Biochemist: This site on a bacterial nucleotidyltransferase family protein mixes leucines and a phenylalanine with glutamates and arginines. How does a nanobody cover the greasy side chains without burying the charges unpaired?

The target is: MTGQPSLGNELFEFVRGLELPGGDYAVFGSGPLIVRGIVEATNDLDIICRGEAWERVREVGEISSFDDGNECVNLLDGRITFGVTWKYGAFDLDELIDTAEIIQDLPFVRLEHVVAYKEAADRPKDRKHLAVLRRWSGG

The starting nanobody, numbered sequentially along its chain, is: QVQLQESGGGLVQAGGSLRLSCAASGSIPSIISMTWYRQAPGKQREWVATMLSSGSKLYASSVEGRFTLSRDNAKNTVYLQMNSLKPEDTAVYYCNLLQRFTQYWGQGTQVTVSS

Here is the predicted structure of the unmutated complex.
Amino acid sequence: MTGQPSLGNELFEFVRGLELPGGDYAVFGSGPLIVRGIVEATNDLDIICRGEAWERVREVGEISSFDDGNECVNLLDGRITFGVTWKYGAFDLDELIDTAEIIQDLPFVRLEHVVAYKEAADRPKDRKHLAVLRRWSGG
Amino acid sequence: QVQLQESGGGLVQAGGSLRLSCAASGSIPSIISMTWYRQAPGKQREWVATMLSSGSKLYASSVEGRFTLSRDNAKNTVYLQMNSLKPEDTAVYYCNLLQRFTQYWGQGTQVTVSS
């Protein structure tokens, strides 16, 4: 996973440095694909969080809103977005965080949950990532 | 406590260059990042560029390719080289140092780019 530097490495490094309370957050969105080398790093990072982690990021980030009115917090002008819910489909925040996998000292939402989210969102970029993931996992 | 002092601001013609410095002094424990922000009158403060403790660098898209971070660890100083300046770069530039949810801010240095 370290053969070619990626933009995700710097964003992951930034998040690791925050030392958010373990068990209260996980990297979501495309991050679980990026850390495994399944897709190229992107210019942004999505993080789900709760409890003390949520309160801490609200202290240093820019409070904003998703299109659906739910609150989010941005760092680095939205290169990193924290949220307690995400706009496509229903999801169980506690399950996503509680079952997260630790990779390189960060918790990542499991691939099966990422797949479910991207299938619900069904945007062109999500379909592209799902296609790449299918080839990676099964050929 | 950490104190930050910005310097290097000034008036410059469009297309010109300036080099900002942010010197950190005092008790400086483990640092997560040193960041440049800027704020024009009547606008929200916007992120410009971040130097991570590892030396990794992140840039806002509006400045990437024109602005370059560097540092001198012996002087505890981060520099922002600003080339190809535009009137829209006019702002007060602030240095920020982050230590695990404790932020330290400098007082800012004015950059004015005339057309």

Structural biologist: Every structure and outcome we discuss is a computed prediction, not a measurement. Initially, the binder's CDR2 lies against the target's helical E10, L11, E13 and F14, while CDR3 covers L18, L20, R56 and V60. Framework residue W47 rests on target L76, D77 and R79.

Biochemist: Each step modifies the baseline, the best design so far. What does T102K in CDR3 do?

Structural biologist: The calculation disfavors it. Threonine has no consistent contact, and lysine only grazes target V60, so the added charge apparently finds no partner.

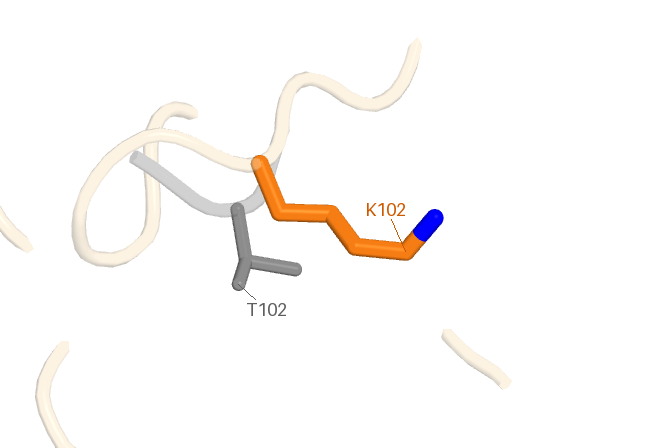
T102K is shown with no target residue near enough to draw; close-ups color old side chains gray, new ones orange and target residues blue. Throughout, dashed lines are the polar contacts of just the one model drawn; the discussion ignores those that don't recur across predictions.

Biochemist: And L52F in CDR2?

Structural biologist: It is strongly disfavored. Leucine sits against target E13 and F14, but with phenylalanine no reliable pose emerges. The rigid ring may be too bulky there.

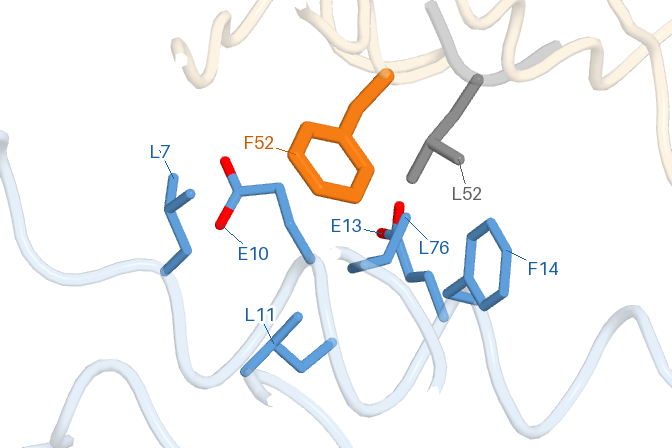
L52F is shown with target residues including E10, E13 and F14.

Biochemist: What about S33L in CDR1?

Structural biologist: The calculation favors it, and it enters the baseline. Serine scarcely reaches target F14, whereas leucine lies against F14 and G17. Glycine leaves the helix surface open, which plausibly suits a larger nonpolar neighbor. Binder I32 loses G17, but T50 gains F14 and S54 adds a backbone hydrogen bond to E13.

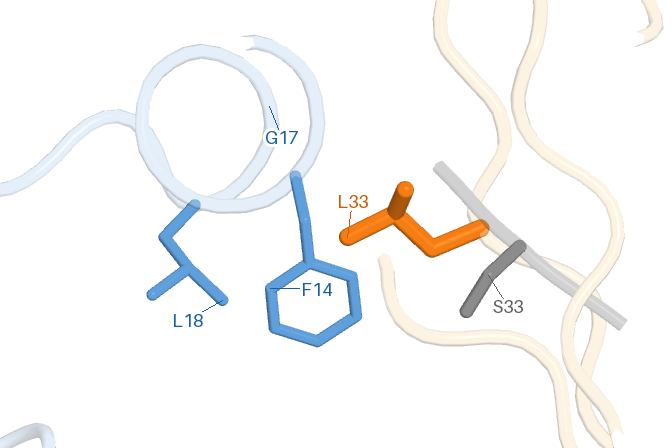
S33L is shown with target F14, G17 and L18.

Biochemist: How does Q103N in CDR3 fare?

Structural biologist: It is disfavored. The shorter amide trades packing on target V60 for a hydrogen bond to E59. Binder R45 also bonds to E59's backbone and L98 reaches L18, but F101 shifts from L18 and V60 toward P21. That lost nonpolar cover may outweigh the gains here.

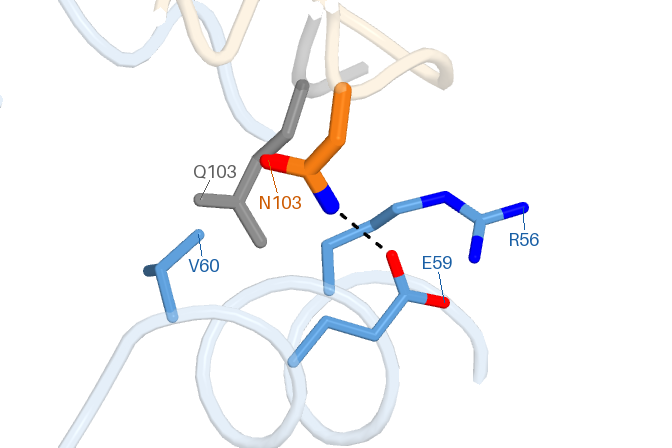
Q103N is shown with target R56, E59 and V60, the old binder laid onto the new pose.

Biochemist: Suppose Q103N comes with L58I in CDR2?

Structural biologist: The calculation strongly disfavors the pair. Position 58 moves from target E10 and L11 to L7 and E10, while N103 only brushes E59 and V60. Binder S53 gains a hydrogen bond to E13, but F101 again loses V60. Weaker cover of V60 may contribute, though the contacts hardly explain so large a drop.

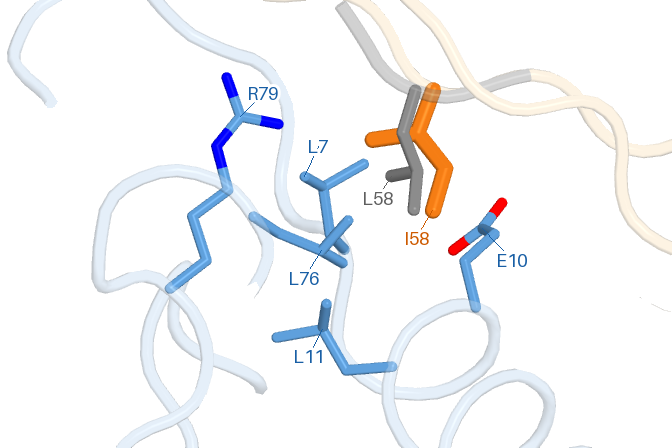
L58I is shown with target residues including L7, E10 and L11.

Biochemist: What happens with L58M?

Structural biologist: The calculation is indifferent, so leucine stays. Flexible methionine keeps target E10 and L11 and also reaches F14 and L76. Binder W47 gains a backbone hydrogen bond to D77 while Y59 loses one to R79. Touching more surface need not improve a design.

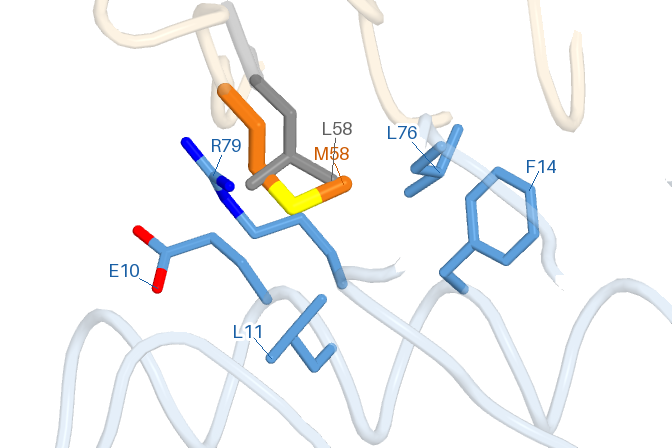
L58M is shown with target residues including E10, L11, F14 and L76.

Biochemist: What about L52H, S56R and F101A together?

Structural biologist: They are heavily disfavored, leaving no dependable pose. In the baseline, L52 covers target E10, E13 and F14, S56 skims those glutamates, and F101 covers L18, L20, R56 and V60. Polar histidine and tiny alanine probably strip away hydrophobic packing, but no single replacement can be blamed.

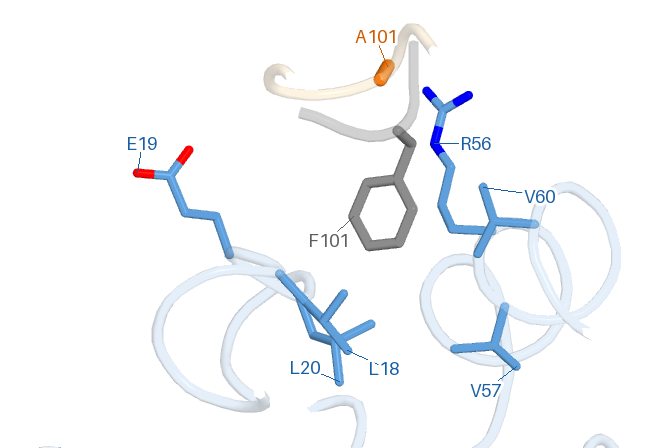
F101A is shown laid onto the earlier design's pose, with target residues including L18, L20, R56 and V60.

Biochemist: And T50Q with S54N, both in CDR2?

Structural biologist: These are strongly disfavored, and the pose becomes uncertain. T50 normally rests on target F14, and S54 bonds to E13 through its side chain and backbone. Either larger amide might upset that close fit.

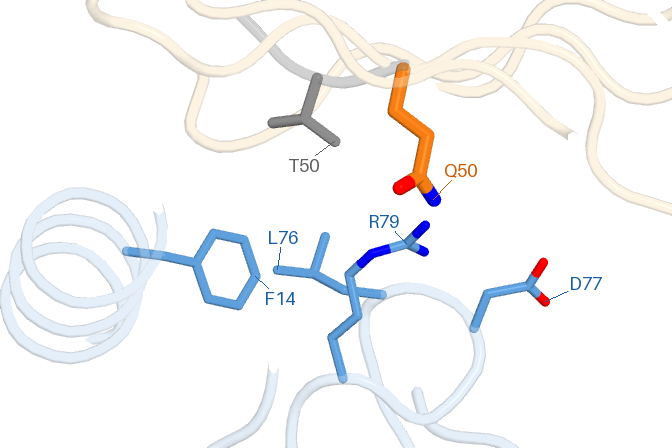
T50Q is shown with target F14, L76, D77 and R79.

Biochemist: How do L33A, S53N and S56G do?

Structural biologist: The calculation disfavors the set. Alanine gives up target G17 and barely reaches F14. Position 53 loses its slight contact with E13, and G56 only skims E10. Binder I32 picks up G17 and L18, and W47 bonds to D77, but S54 loses its backbone bond to E13. This fits a benefit from leucine at 33, without isolating it.

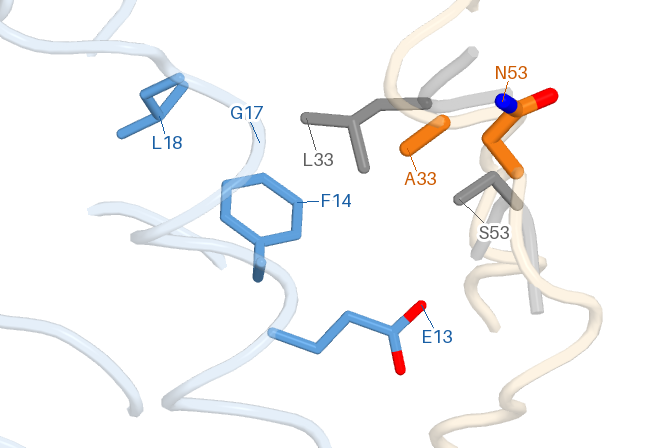
L33A and S53N are shown with target E13, F14, G17 and L18.

Biochemist: What does Y59D in CDR2 change?

Structural biologist: It is neither favored nor disfavored, so tyrosine remains. Both residues bond to target R79 through the backbone, which presumably makes the side chain less important.

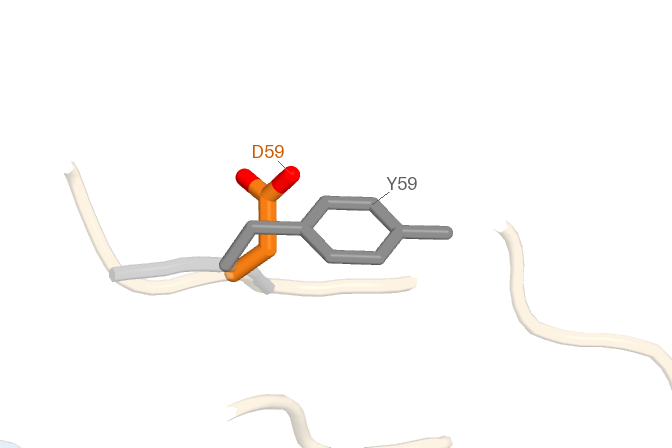
Y59D is shown with no target residue near enough to draw.

Biochemist: And L33F combined with L58D?

Structural biologist: The calculation strongly disfavors them and finds no trustworthy pose. The ring could crowd target F14 and G17, where leucine fits. Aspartate puts negative charge where L58 meets target E10 and L11. Either could be responsible.

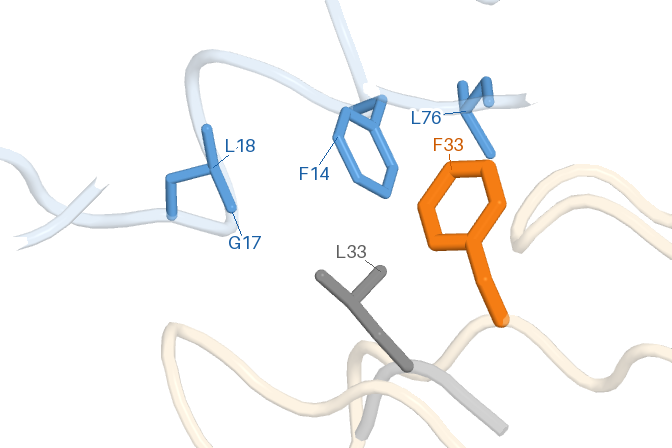
L33F is shown with target F14, G17, L18 and L76.

Biochemist: What about L58I alone?

Structural biologist: It comes out about level and is not kept. Isoleucine holds target E10 but loses L11, while binder W47 gains its backbone bond to D77. Alone, then, it does not reproduce the large drop seen with Q103N.

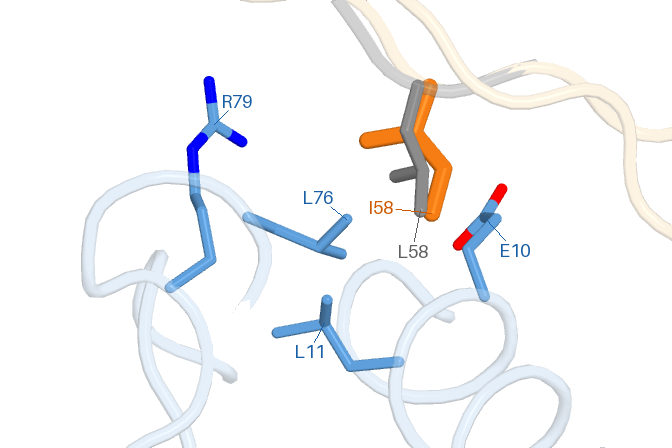
L58I is shown with target E10, L11, L76 and R79.

Biochemist: Suppose T35S in CDR1 joins L58I and Q103N?

Structural biologist: The trio is favored and enters the baseline. I58 trades target L11 for L7, and N103 only grazes V60. Binder L98 now covers L18 and V60, although F101 releases L18, and W47 bonds to D77. T35S is the only difference from the strongly disfavored pair, so it matters in this combination. Neither threonine nor serine steadily touches the target; perhaps removing the methyl lets neighboring binder residues settle differently.

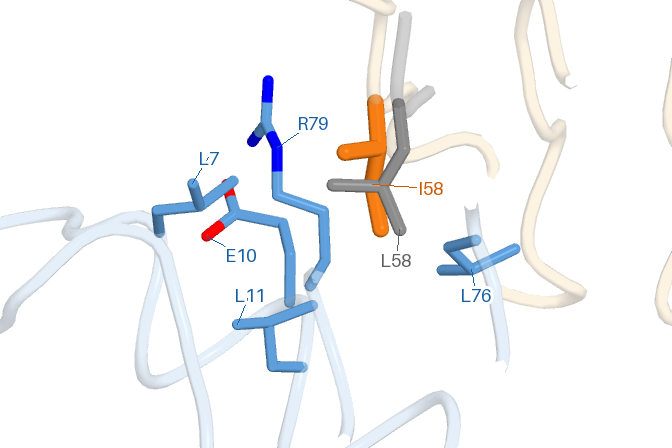
L58I is shown with target residues including L7, E10 and L11.

Biochemist: What about S53N with the reversion N103Q?

Structural biologist: The calculation has no real preference, so the baseline stands. Position 53 skims target E13 either way. Glutamine restores packing on V60 and binder R100 settles against E19, but L98 loses L18. These shifts may cancel.

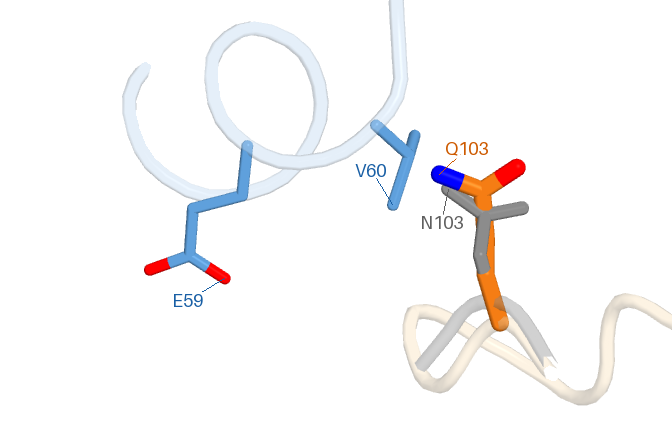
N103Q is shown with target E59 and V60.

Biochemist: And P29D in CDR1 with F101L in CDR3?

Structural biologist: The calculation favors the pair, and both are kept. Leucine retains target L20 and R56, exchanges E19 for L18, and makes a backbone hydrogen bond to R56, as binder R100 now does too. The smaller side chain may let the loop sit closer. P29 has no steady contact, while D29 lies near the like-charged target E19. That suggests F101L supplies the gain, but neither is tested alone.

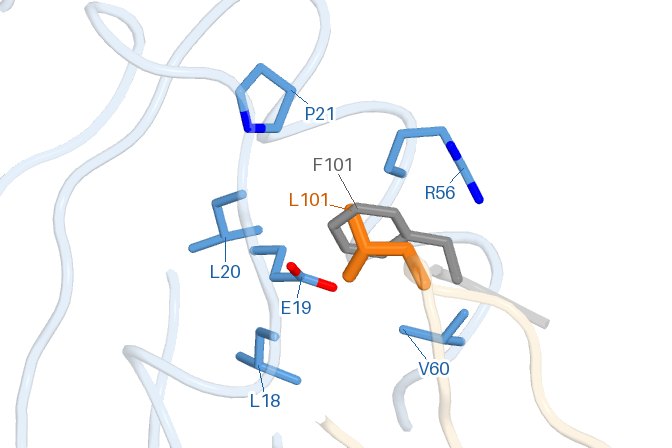
F101L is shown with target residues including L18, E19, L20 and R56.

Biochemist: Which design is best overall?

Structural biologist: The one carrying P29D, S33L, T35S, L58I, F101L and Q103N. It is strongly favored over the start, with a confidently predicted interface.

Its sequence is: QVQLQESGGGLVQAGGSLRLSCAASGSIDSIILMSWYRQAPGKQREWVATMLSSGSKIYASSVEGRFTLSRDNAKNTVYLQMNSLKPEDTAVYYCNLLQRLTNYWGQGTQVTVSS

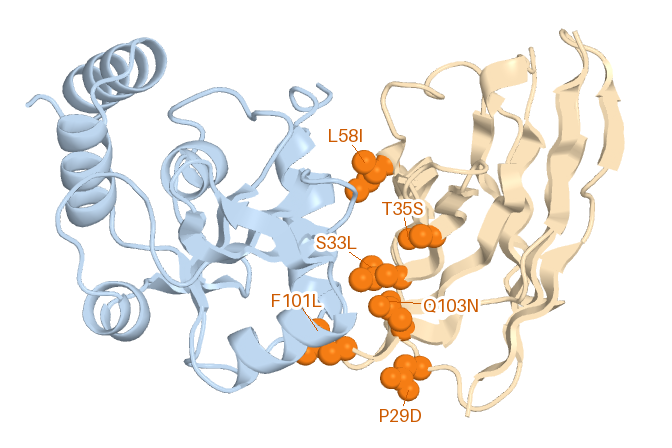
The final complex shows the target in pale blue, the binder in pale orange and side chains differing from the start as orange spheres.

Biochemist: So what does this target want from a binder?

Structural biologist: The predictions favor medium-sized aliphatic side chains over its nonpolar surface: binder L33 on target F14, G17 and L18, L52 on E10, E13 and F14, and L98 and L101 around L18. Position 58 accepts leucine, methionine or isoleucine, depending on context. Small T50 suits F14, and S54 satisfies E13. At the edges, W47 covers L76, and backbone hydrogen bonds engage D77, R79, R56 and V60.

The predictions argue against phenylalanine at 52 and lysine at 102. Less certainly, since these come in groups, avoid phenylalanine at 33, alanine at 33 or 101, histidine at 52, larger amides at 50 and 54, and aspartate at 58. The I58 and N103 combination is favored only alongside S35, so judge those positions together.